User: The target is a molybdopterin synthase sulfur carrier subunit from an unclassified Spirochaetota bacterium: MKITIKTFASLRDAAGFDEKEIIVPEGITIDEVVRRLSVSFEGLAARKGSLLYAVNEEYARPDTVLAEGDILAMFPPVSGG

The starting antibody Fv is: VH: EVQLVESGGGLVQPGGSLRLSCAASGYSILSNPIHWVRQAPGKGLEWVARVNPKRGTTSYNQKFKGRFTLSVDNSKNTAYLQMNSLRAEDTAVYYCARFMLFWWGQGTLVTVSS VL: DIQMTQSPSSLSASVGDRVTITCRSSQSNQNSNGGHYVHWYQQKPGKAPKLLIYTTTMLMSGVPSRFSGSGSGTDFTLTISSLQPEDFATYFCSQGYSTTWTFGQGTKVEIK

Predicted starting complex, target first:
């Protein structure tokens, strides 16, 4: 199935992309997508433990199951502001 | 570079219809949900509707209950808001916005007046 | 539906003042994703709203660092640490819940 990945803020620089369409197995979770991306994009691997996620503009937990056409947004962790 | 441009606003009589356009440039409309938000003169912001253009799924503010319909034409990189059975209280500037309301167009004014 | 209650409705302050605007959501994170997309917008007369803060605390690119956001659960805050003349505007919060979005009623900030 096809999904779109979007990265924001400092995560764009760390990942080396701002938007990417990828093909993944049906029933995949956010965790598994991030794990797979971390293999190819080492800047993402360094940050994966504290990312915030949104699926189709709804905040999502890492165990959320993705569907065809979903837009997965990834944000860096909240800074101590 | 990336822009959203609204058009199709104007003066219309109560009971009439208008179709607003939100033309996207600098990116594919497929990559972001599109929202419509309106603002009556001197009032706050009111969310109208959203579409996920890849899935074709829509959600609407229930206040408008079937009077407004949001659609997308991917070949024109454009979203539309069809407004029917217009009332004076629908007078507002209508904005389109993309992705979690992050980026906004300039707005188009709709005036509903007899 | 979620209601966002913004406070105050308006305020007057001097250049250099610390300004705090609050939003309260009628519901906390009821589902796994609800309520944590609190965004803050600045709107100047005759202009579209401009995003300042997204996901409660994240500063949008190009927004001055005097703007900051905080909050959790149902209570959210926008702070301007040292008000500048260009900060005269109306400020809105927004929140996504399930498949819908709502805005606070706005806070008009006037410079004395």
């Amino acid at each position: 199935m096809k999904i779109t990945i979007k990265t924001f803020a400092s995560l764009r620089d760390a990942a080396g992309f701002d938007e990417k369409e990828i093909i993944v197995p049906e029933g995949i979770t956010i965790d598994e997508v991030v794990r797979r991306l971390s293999v190819s994009f080492e800047g993402l691997a360094a940050r994966k433990g504290s990312l915030l996620y949104a699926v189709n503009e709804e905040y999502a937990r890492p165990d959320t199951v993705l569907a065809e056409g979903d837009i997965l947004a990834m944000f860096p962790p909240v800074s101590g502001g | 570079e990336v822009q959203l441009v609204e058009s199709g606003g104007g003066l219309v009589q109560p009971g009439g219809s208008l179709r607003l356009s939100c033309a996207a440039s600098g990116y594919s409309i497929l990559s972001n949900p599109i929202h419509w938000v309106r603002q009556a003169p001197g009032k706050g912001l009111e969310w109208v509707a959203r579409v996920n253009p890849k899935r074709g799924t829509t959600s609407y503010n229930q206040k408008f209950k079937g009077r407004f319909t949001l659609s997308v034409d991917n070949s024109k990189n454009t979203a539309y808001l069809q407004m029917n059975s217009l009332r004076a209280e629908d007078t507002a500037v209508y904005y389109c916005a993309r992705f979690m309301l992050f980026w906004w167009g300039q707005g188009t004014l709709v005036t509903v007046s007899s | 539906d979620i209601q966002m209650t913004q406070s105050p409705s308006s305020l007057s302050a001097s250049v250099g003042d610390r300004v705090t605007i609050t939003c309260r959501s009628s519901q906390s994170n009821q589902n796994s994703n609800g309520g944590h997309y609190v965004h803050w917008y600045q709107q100047k007369p005759g202009k579209a709203p401009k995003l300042l803060i997204y996901t409660t605390t994240m500063l949008m690119s190009g927004v001055p660092s005097r703007f900051s956001g905080s909050g959790s659960g149902t209570d959210f805050t926008l702070t301007i640490s040292s008000l500048q003349p260009e900060d005269f505007a109306t400020y809105f919060c927004s929140q996504g819940y399930s498949t819908t979005w709502t805005f606070g009623q706005g806070t008009k900030v006037e410079i004395k």

Where do they meet?

Reply: At target strands carrying Lys6, Phe8, Leu52, Ala54 and Phe75, and loops including Asn56 to Tyr59 and Ala67 to Asp70. All structures and binding outcomes here are computed, not measured. Numbering is sequential along each chain. Binder residues are labelled heavy or light; the others are the target's. Each variant is built on and compared with the incumbent, the best design so far.

User: If I introduce heavy P33K + heavy N52L, does binding go down?

Reply: No, it is predicted to hold steady, so the start remains the incumbent. In CDR-H1, heavy Pro33 packs against Glu57 and Ile71; lysine adds backbone hydrogen bonds and a Glu58 salt bridge. But heavy Leu52 loses asparagine's hydrogen bond to Asn56, and the pose shifts, breaking salt bridges to Glu57 and Asp70. Gains and losses may cancel.

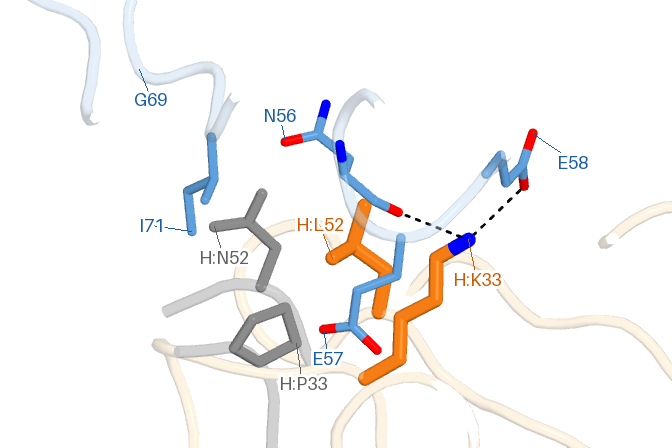
Heavy P33K + heavy N52L near Asn56, Glu57 and Glu58, with old side chains gray, new ones orange and target residues blue. Dashes in these pictures mark polar contacts in a single prediction; some don't hold up in repeat predictions, and the text doesn't count them.

User: Which direction does affinity move with heavy R50E + heavy R55K + light S98A?

Reply: Downward, in the prediction, with no reliable pose. In the incumbent, CDR-H2's heavy Arg50 and Arg55 pair with Glu57 and Asp70, while light Ser98 grazes Glu58. A glutamate facing that acidic loop could be repelled, though no replacement is isolated.

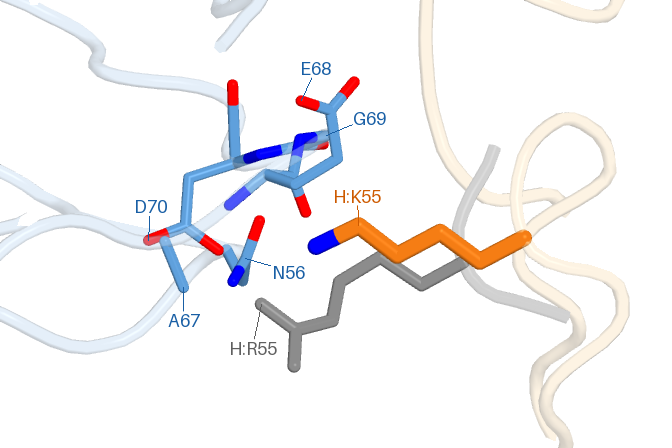
Heavy R55K, overlaid on the earlier pose, near Glu68, Gly69 and Asp70.

User: Does light S32T make this a better binder?

Reply: No, it is modelled as about the same. In CDR-L1, serine rests against Arg61 and threonine only brushes it, suggesting that this contact matters little.

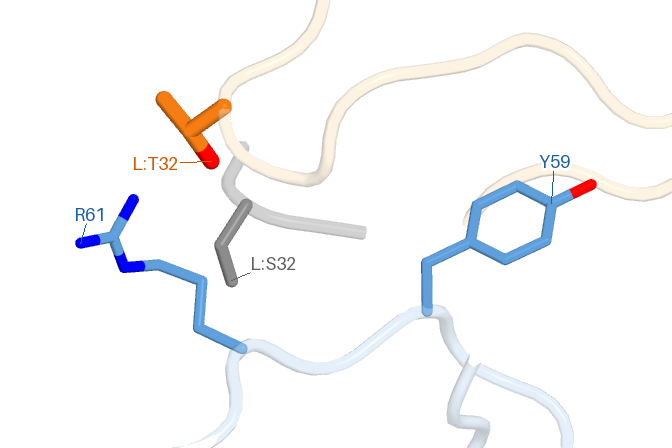
Light S32T near Tyr59 and Arg61.

User: Does the light Y37F variant hold the target more tightly?

Reply: Seemingly yes: predicted binding improves, making it the incumbent. This CDR-L1 tyrosine lies against Ala54 and Glu57 to Tyr59, hydrogen-bonding to Tyr59's backbone. Phenylalanine gives up that bond and the glutamates, keeps Ala54 and Tyr59, and reaches Leu52 and Phe75. Without its hydroxyl, the ring probably settles better into this hydrophobic patch.

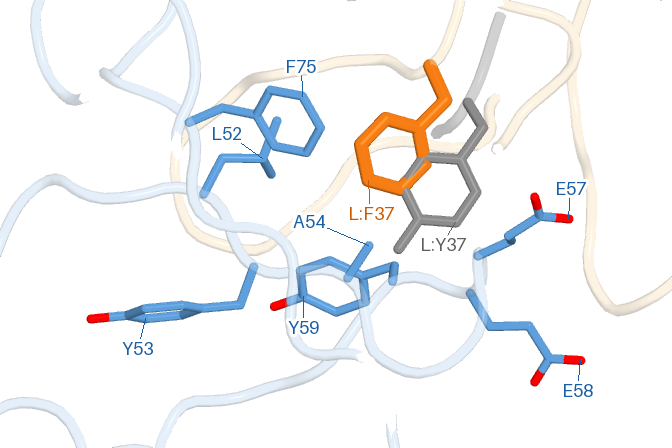
Light Y37F among Leu52, Ala54, Tyr59 and Phe75.

User: Is light N33I favourable for binding?

Reply: It is predicted to be neutral and is not kept. Asparagine touches Ser50 and hydrogen-bonds to Leu51's backbone; isoleucine instead leans on Tyr59, apparently an even trade of polar contact for packing.

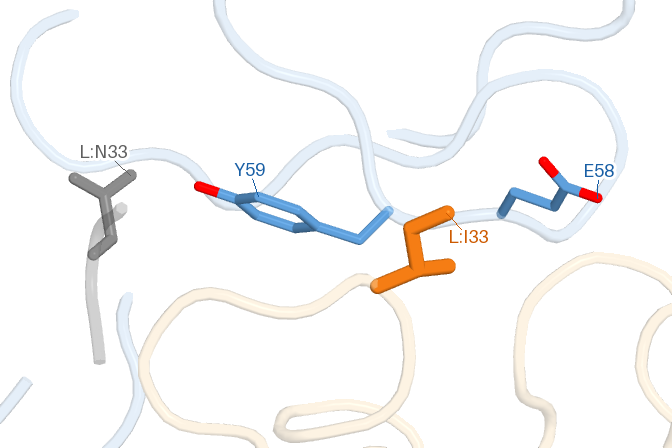
Light N33I near Glu58 and Tyr59, with the old binder overlaid on the new pose.

User: With heavy P33L + light T57S, does binding drop?

Reply: No, predicted binding rises sharply, and both replacements join the incumbent. Heavy Leu33 trades proline's Ile71 contact for Asn56, stays against Glu57, and hydrogen-bonds to it through a backbone NH that proline lacks. Light residue 57 only skims Val78 either way. Heavy Phe99 gains contact with Glu57, while heavy Arg50 loses its salt bridge there. Leucine seems the likelier contributor, but is not tested alone.

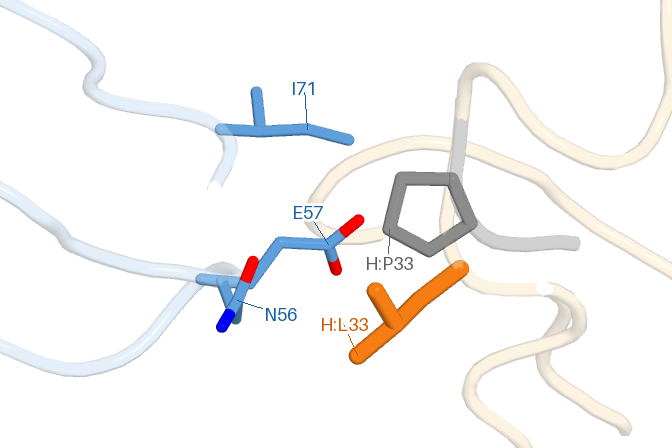
Heavy P33L near Asn56, Glu57 and Ile71.

User: Which way does affinity go with heavy L33F?

Reply: Downward, by prediction, so leucine stays. Phenylalanine keeps the same contacts with Asn56 and Glu57, while heavy Lys54 leaves Gly69. The ring may be too bulky, though the contacts do not clearly explain the loss.

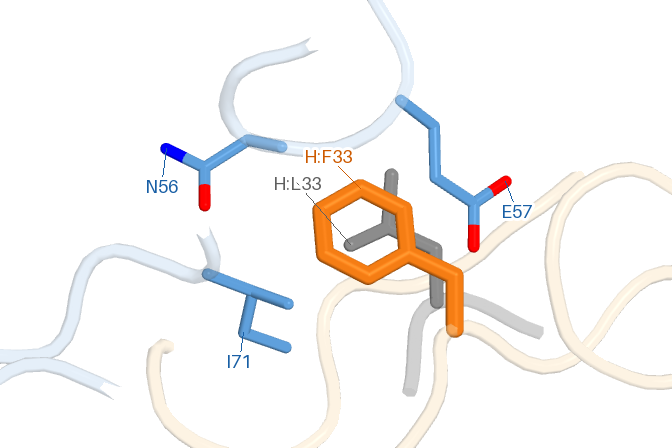
Heavy L33F near Asn56, Glu57 and Ile71.

User: Do heavy R55K + light N31H + light M58T make a better binder?

Reply: Yes, a better one is predicted, and all three carry forward. Heavy Lys55 preserves arginine's Asp70 salt bridge and hydrogen bond to Glu68's backbone, adding packing against Gly69 and Asp70. Light residue 31 has no lasting contact either way, and light Thr58 largely surrenders methionine's contacts with Ala9 and Pro76. Elsewhere, heavy Phe99 reaches Phe75 and heavy Ser31's backbone bonds to Lys6. The credit cannot be divided.

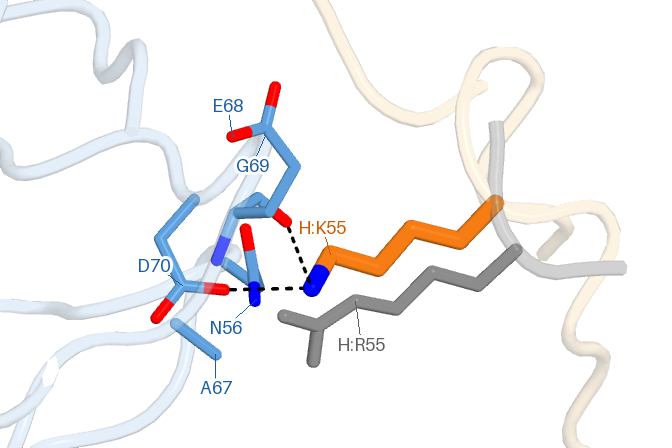
Heavy R55K near Glu68, Gly69 and Asp70.

User: Does the light Q30P + light G34A variant grip more tightly?

Reply: Seemingly not; its modelled grip stays similar, and the incumbent stands. Light residue 30 makes no stable contact before or after. Light Ala34's methyl touches Tyr59, which glycine does not, perhaps too small an addition to matter.

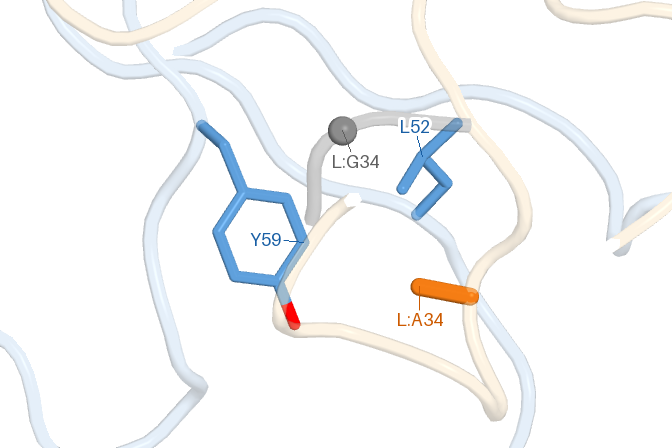
Light G34A near Leu52 and Tyr59, with the old binder overlaid on the new pose.

User: Could you say whether light N33R + light T56V is favourable?

Reply: Neutral in the prediction, so neither is kept. Light Asn33 now rests on Tyr59; arginine loses that contact, but light His31 picks it up. In CDR-L2, valine meets Val78 just as the similarly shaped threonine does.

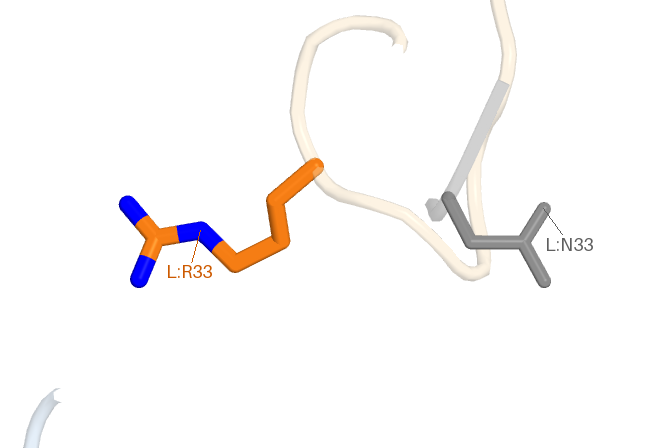
Light N33R, with the old binder overlaid on the new pose and no target residue close enough to draw.

User: If I introduce heavy L33F + heavy T57I, does binding go down?

Reply: Yes, it is predicted to drop. Heavy Phe33 again keeps leucine's contacts, and heavy residue 57 has no persistent contact in either form. Heavy Lys54 gains a Glu21 salt bridge but leaves Gly69, and heavy Arg50 loses its bond to Asn56. As before, the ring may disturb neighbouring CDR-H2.

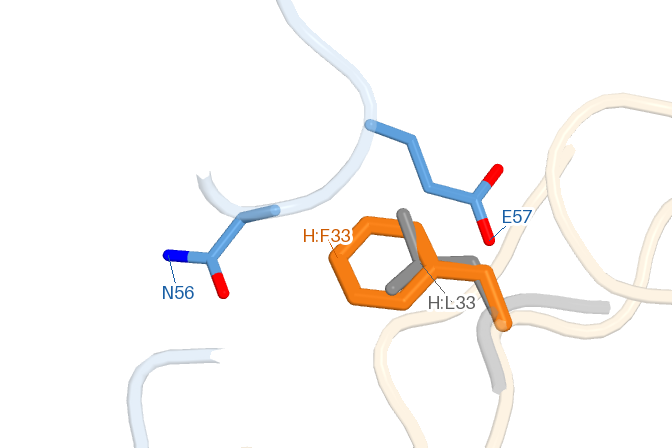
Heavy L33F beside Asn56 and Glu57.

User: Where does affinity move with heavy N32M + light T55I?

Reply: Steeply downward, as modelled. Heavy Met32 leans on Lys6, which asparagine only grazes, and light Ile55 keeps threonine's contacts with Leu52 and Phe75. Yet heavy Met100 loses Ala54, light His36 loses Leu52, and light Phe37 loses Phe75. Either larger side chain might be unsettling the hydrophobic packing.

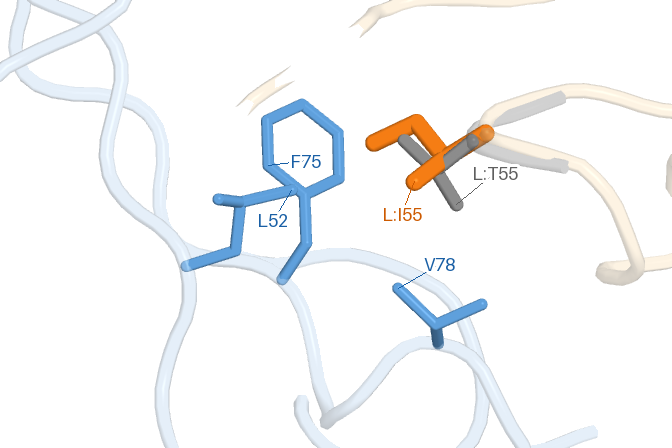
Light T55I near Leu52, Phe75 and Val78.

User: Does heavy S31N + heavy F102K improve the binder?

Reply: No, it is predicted to be much worse, with no trustworthy pose. In the incumbent, heavy Ser31's backbone bonds to Lys6, and heavy Phe102 in CDR-H3 lies against Phe8. Swapping that ring for a charge is plausibly costly, though asparagine may contribute.

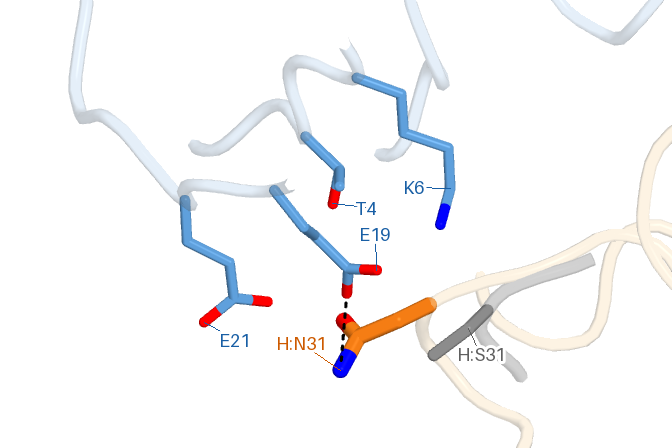
Heavy S31N near Thr4, Lys6, Glu19 and Glu21.

User: Does the heavy L30E + heavy R50Q + heavy N52T variant hold on more tightly?

Reply: Seemingly not; its predicted grip loosens greatly. Heavy Arg50 now bonds to Asn56's backbone and pairs with Glu58; neutral glutamine does neither. Heavy Thr52 loses asparagine's faint Asn56 contact, while heavy residue 30 skims Ile71 either way. Heavy Lys55 also loses its Glu68 bond. Removing positive charge while adding negative probably suits these acidic loops poorly.

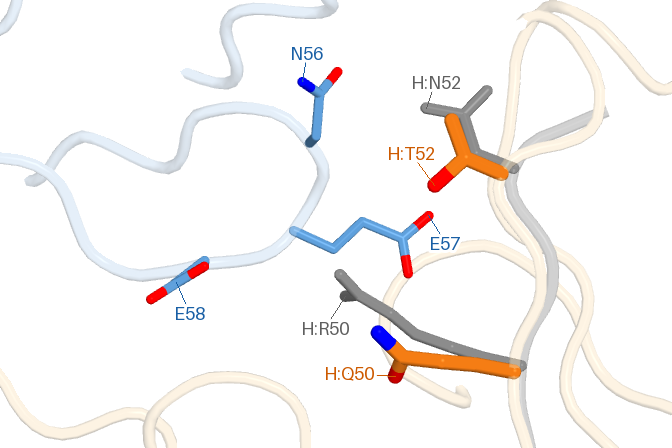
Heavy R50Q + heavy N52T near Asn56, Glu57 and Glu58.

User: Is heavy L30T + light H36N a favourable change?

Reply: Neither favourable nor harmful, by prediction, so the incumbent stays. Heavy residue 30 still just brushes Ile71. Light His36 packs against Leu52 and Tyr59, whereas asparagine only grazes Leu52 and Val78, so that packing appears dispensable.

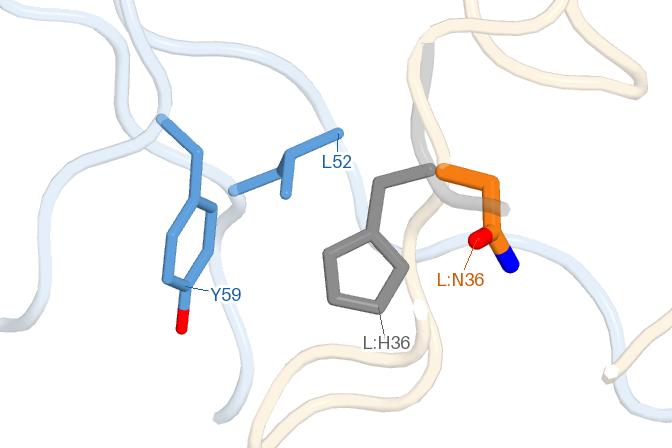
Light H36N near Leu52 and Tyr59.

User: With heavy S31D + heavy N52D + light S98L, does binding fall?

Reply: Yes, predicted binding falls a long way. Heavy Asp31 loses the backbone bond to Lys6, heavy Asp52 leaves Asn56, and light residue 98 remains marginal beside Glu58. CDR-H2 loses bonds to Asn56 and Glu68, despite new contacts from light His31. Two added carboxylates near an acidic surface are a plausible cause.

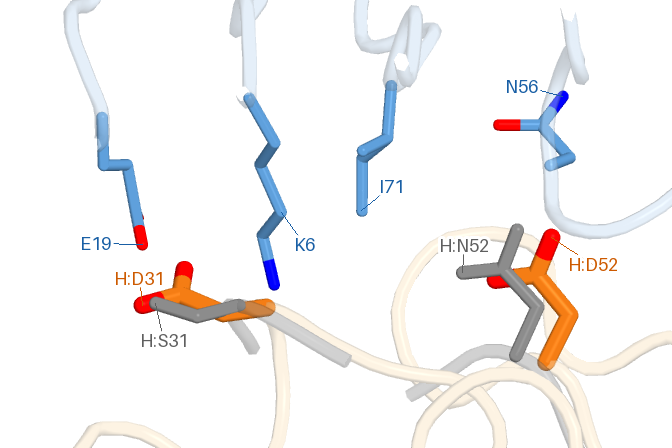
Heavy S31D + heavy N52D near Lys6, Glu19, Asn56 and Ile71.

User: Which direction does affinity take with heavy R50H + heavy F102Y + light T99S?

Reply: Far downward in the prediction, and the pose is uncertain. The replaced residues contact Asn56 and Glu58 (heavy Arg50), Phe8 (heavy Phe102) and Glu58 (light Thr99). Shorter, mostly uncharged histidine is unlikely to match arginine's salt bridge, but the other replacements could also matter.

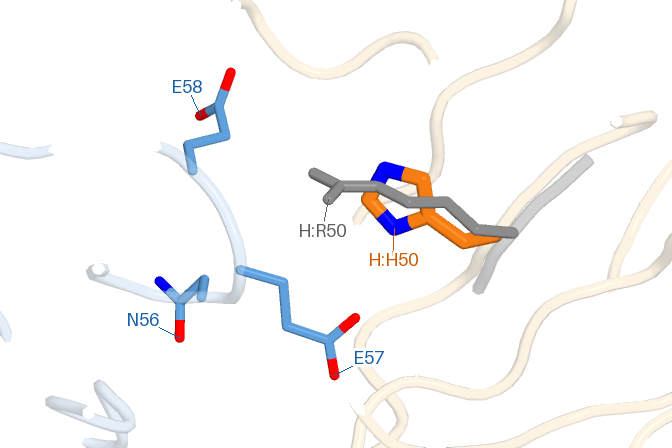
Heavy R50H near Asn56, Glu57 and Glu58.

User: Which design is best overall?

Reply: The one carrying heavy P33L + heavy R55K + light N31H + light Y37F + light T57S + light M58T. It has a confidently modelled interface and far better predicted binding than the start: VH: EVQLVESGGGLVQPGGSLRLSCAASGYSILSNLIHWVRQAPGKGLEWVARVNPKKGTTSYNQKFKGRFTLSVDNSKNTAYLQMNSLRAEDTAVYYCARFMLFWWGQGTLVTVSS VL: DIQMTQSPSSLSASVGDRVTITCRSSQSNQHSNGGHFVHWYQQKPGKAPKLLIYTTSTLMSGVPSRFSGSGSGTDFTLTISSLQPEDFATYFCSQGYSTTWTFGQGTKVEIK

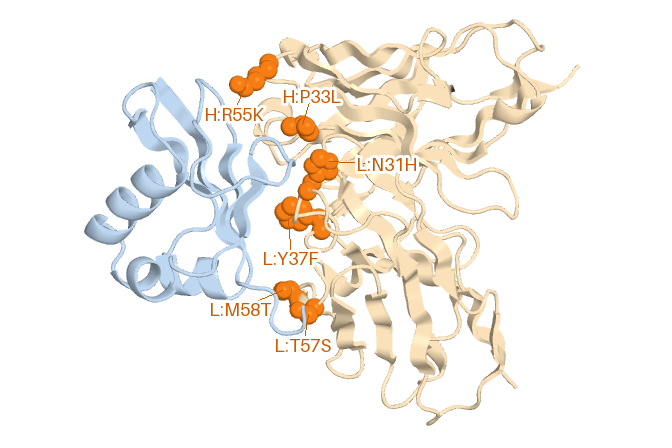
The final complex, with the target pale blue, the binder pale orange and side chains that differ from the start as orange spheres.

User: What does this target want from a binder?

Reply: The predictions favour nonpolar side chains over Phe8, Ala54, Tyr59 and Phe75: heavy Phe99, Met100 and Phe102, and light Phe37, the only gain traced to a single replacement. Against Asn56 and Glu57 they favour leucine at heavy 33, with its backbone hydrogen bond, beside heavy His35, which also bonds to Glu57. The acidic loops appear to want positive partners, heavy Arg50 for Glu58 and heavy Lys55 for Asp70. Light 30 and 32 to 34 seem tolerant.

The predictions disfavour phenylalanine at heavy 33. More tentatively, since these replacements come only in combinations, they argue against replacing heavy Arg50 or Phe102, adding acidic residues to CDR-H1 or CDR-H2, and enlarging heavy 32 and light 55 together.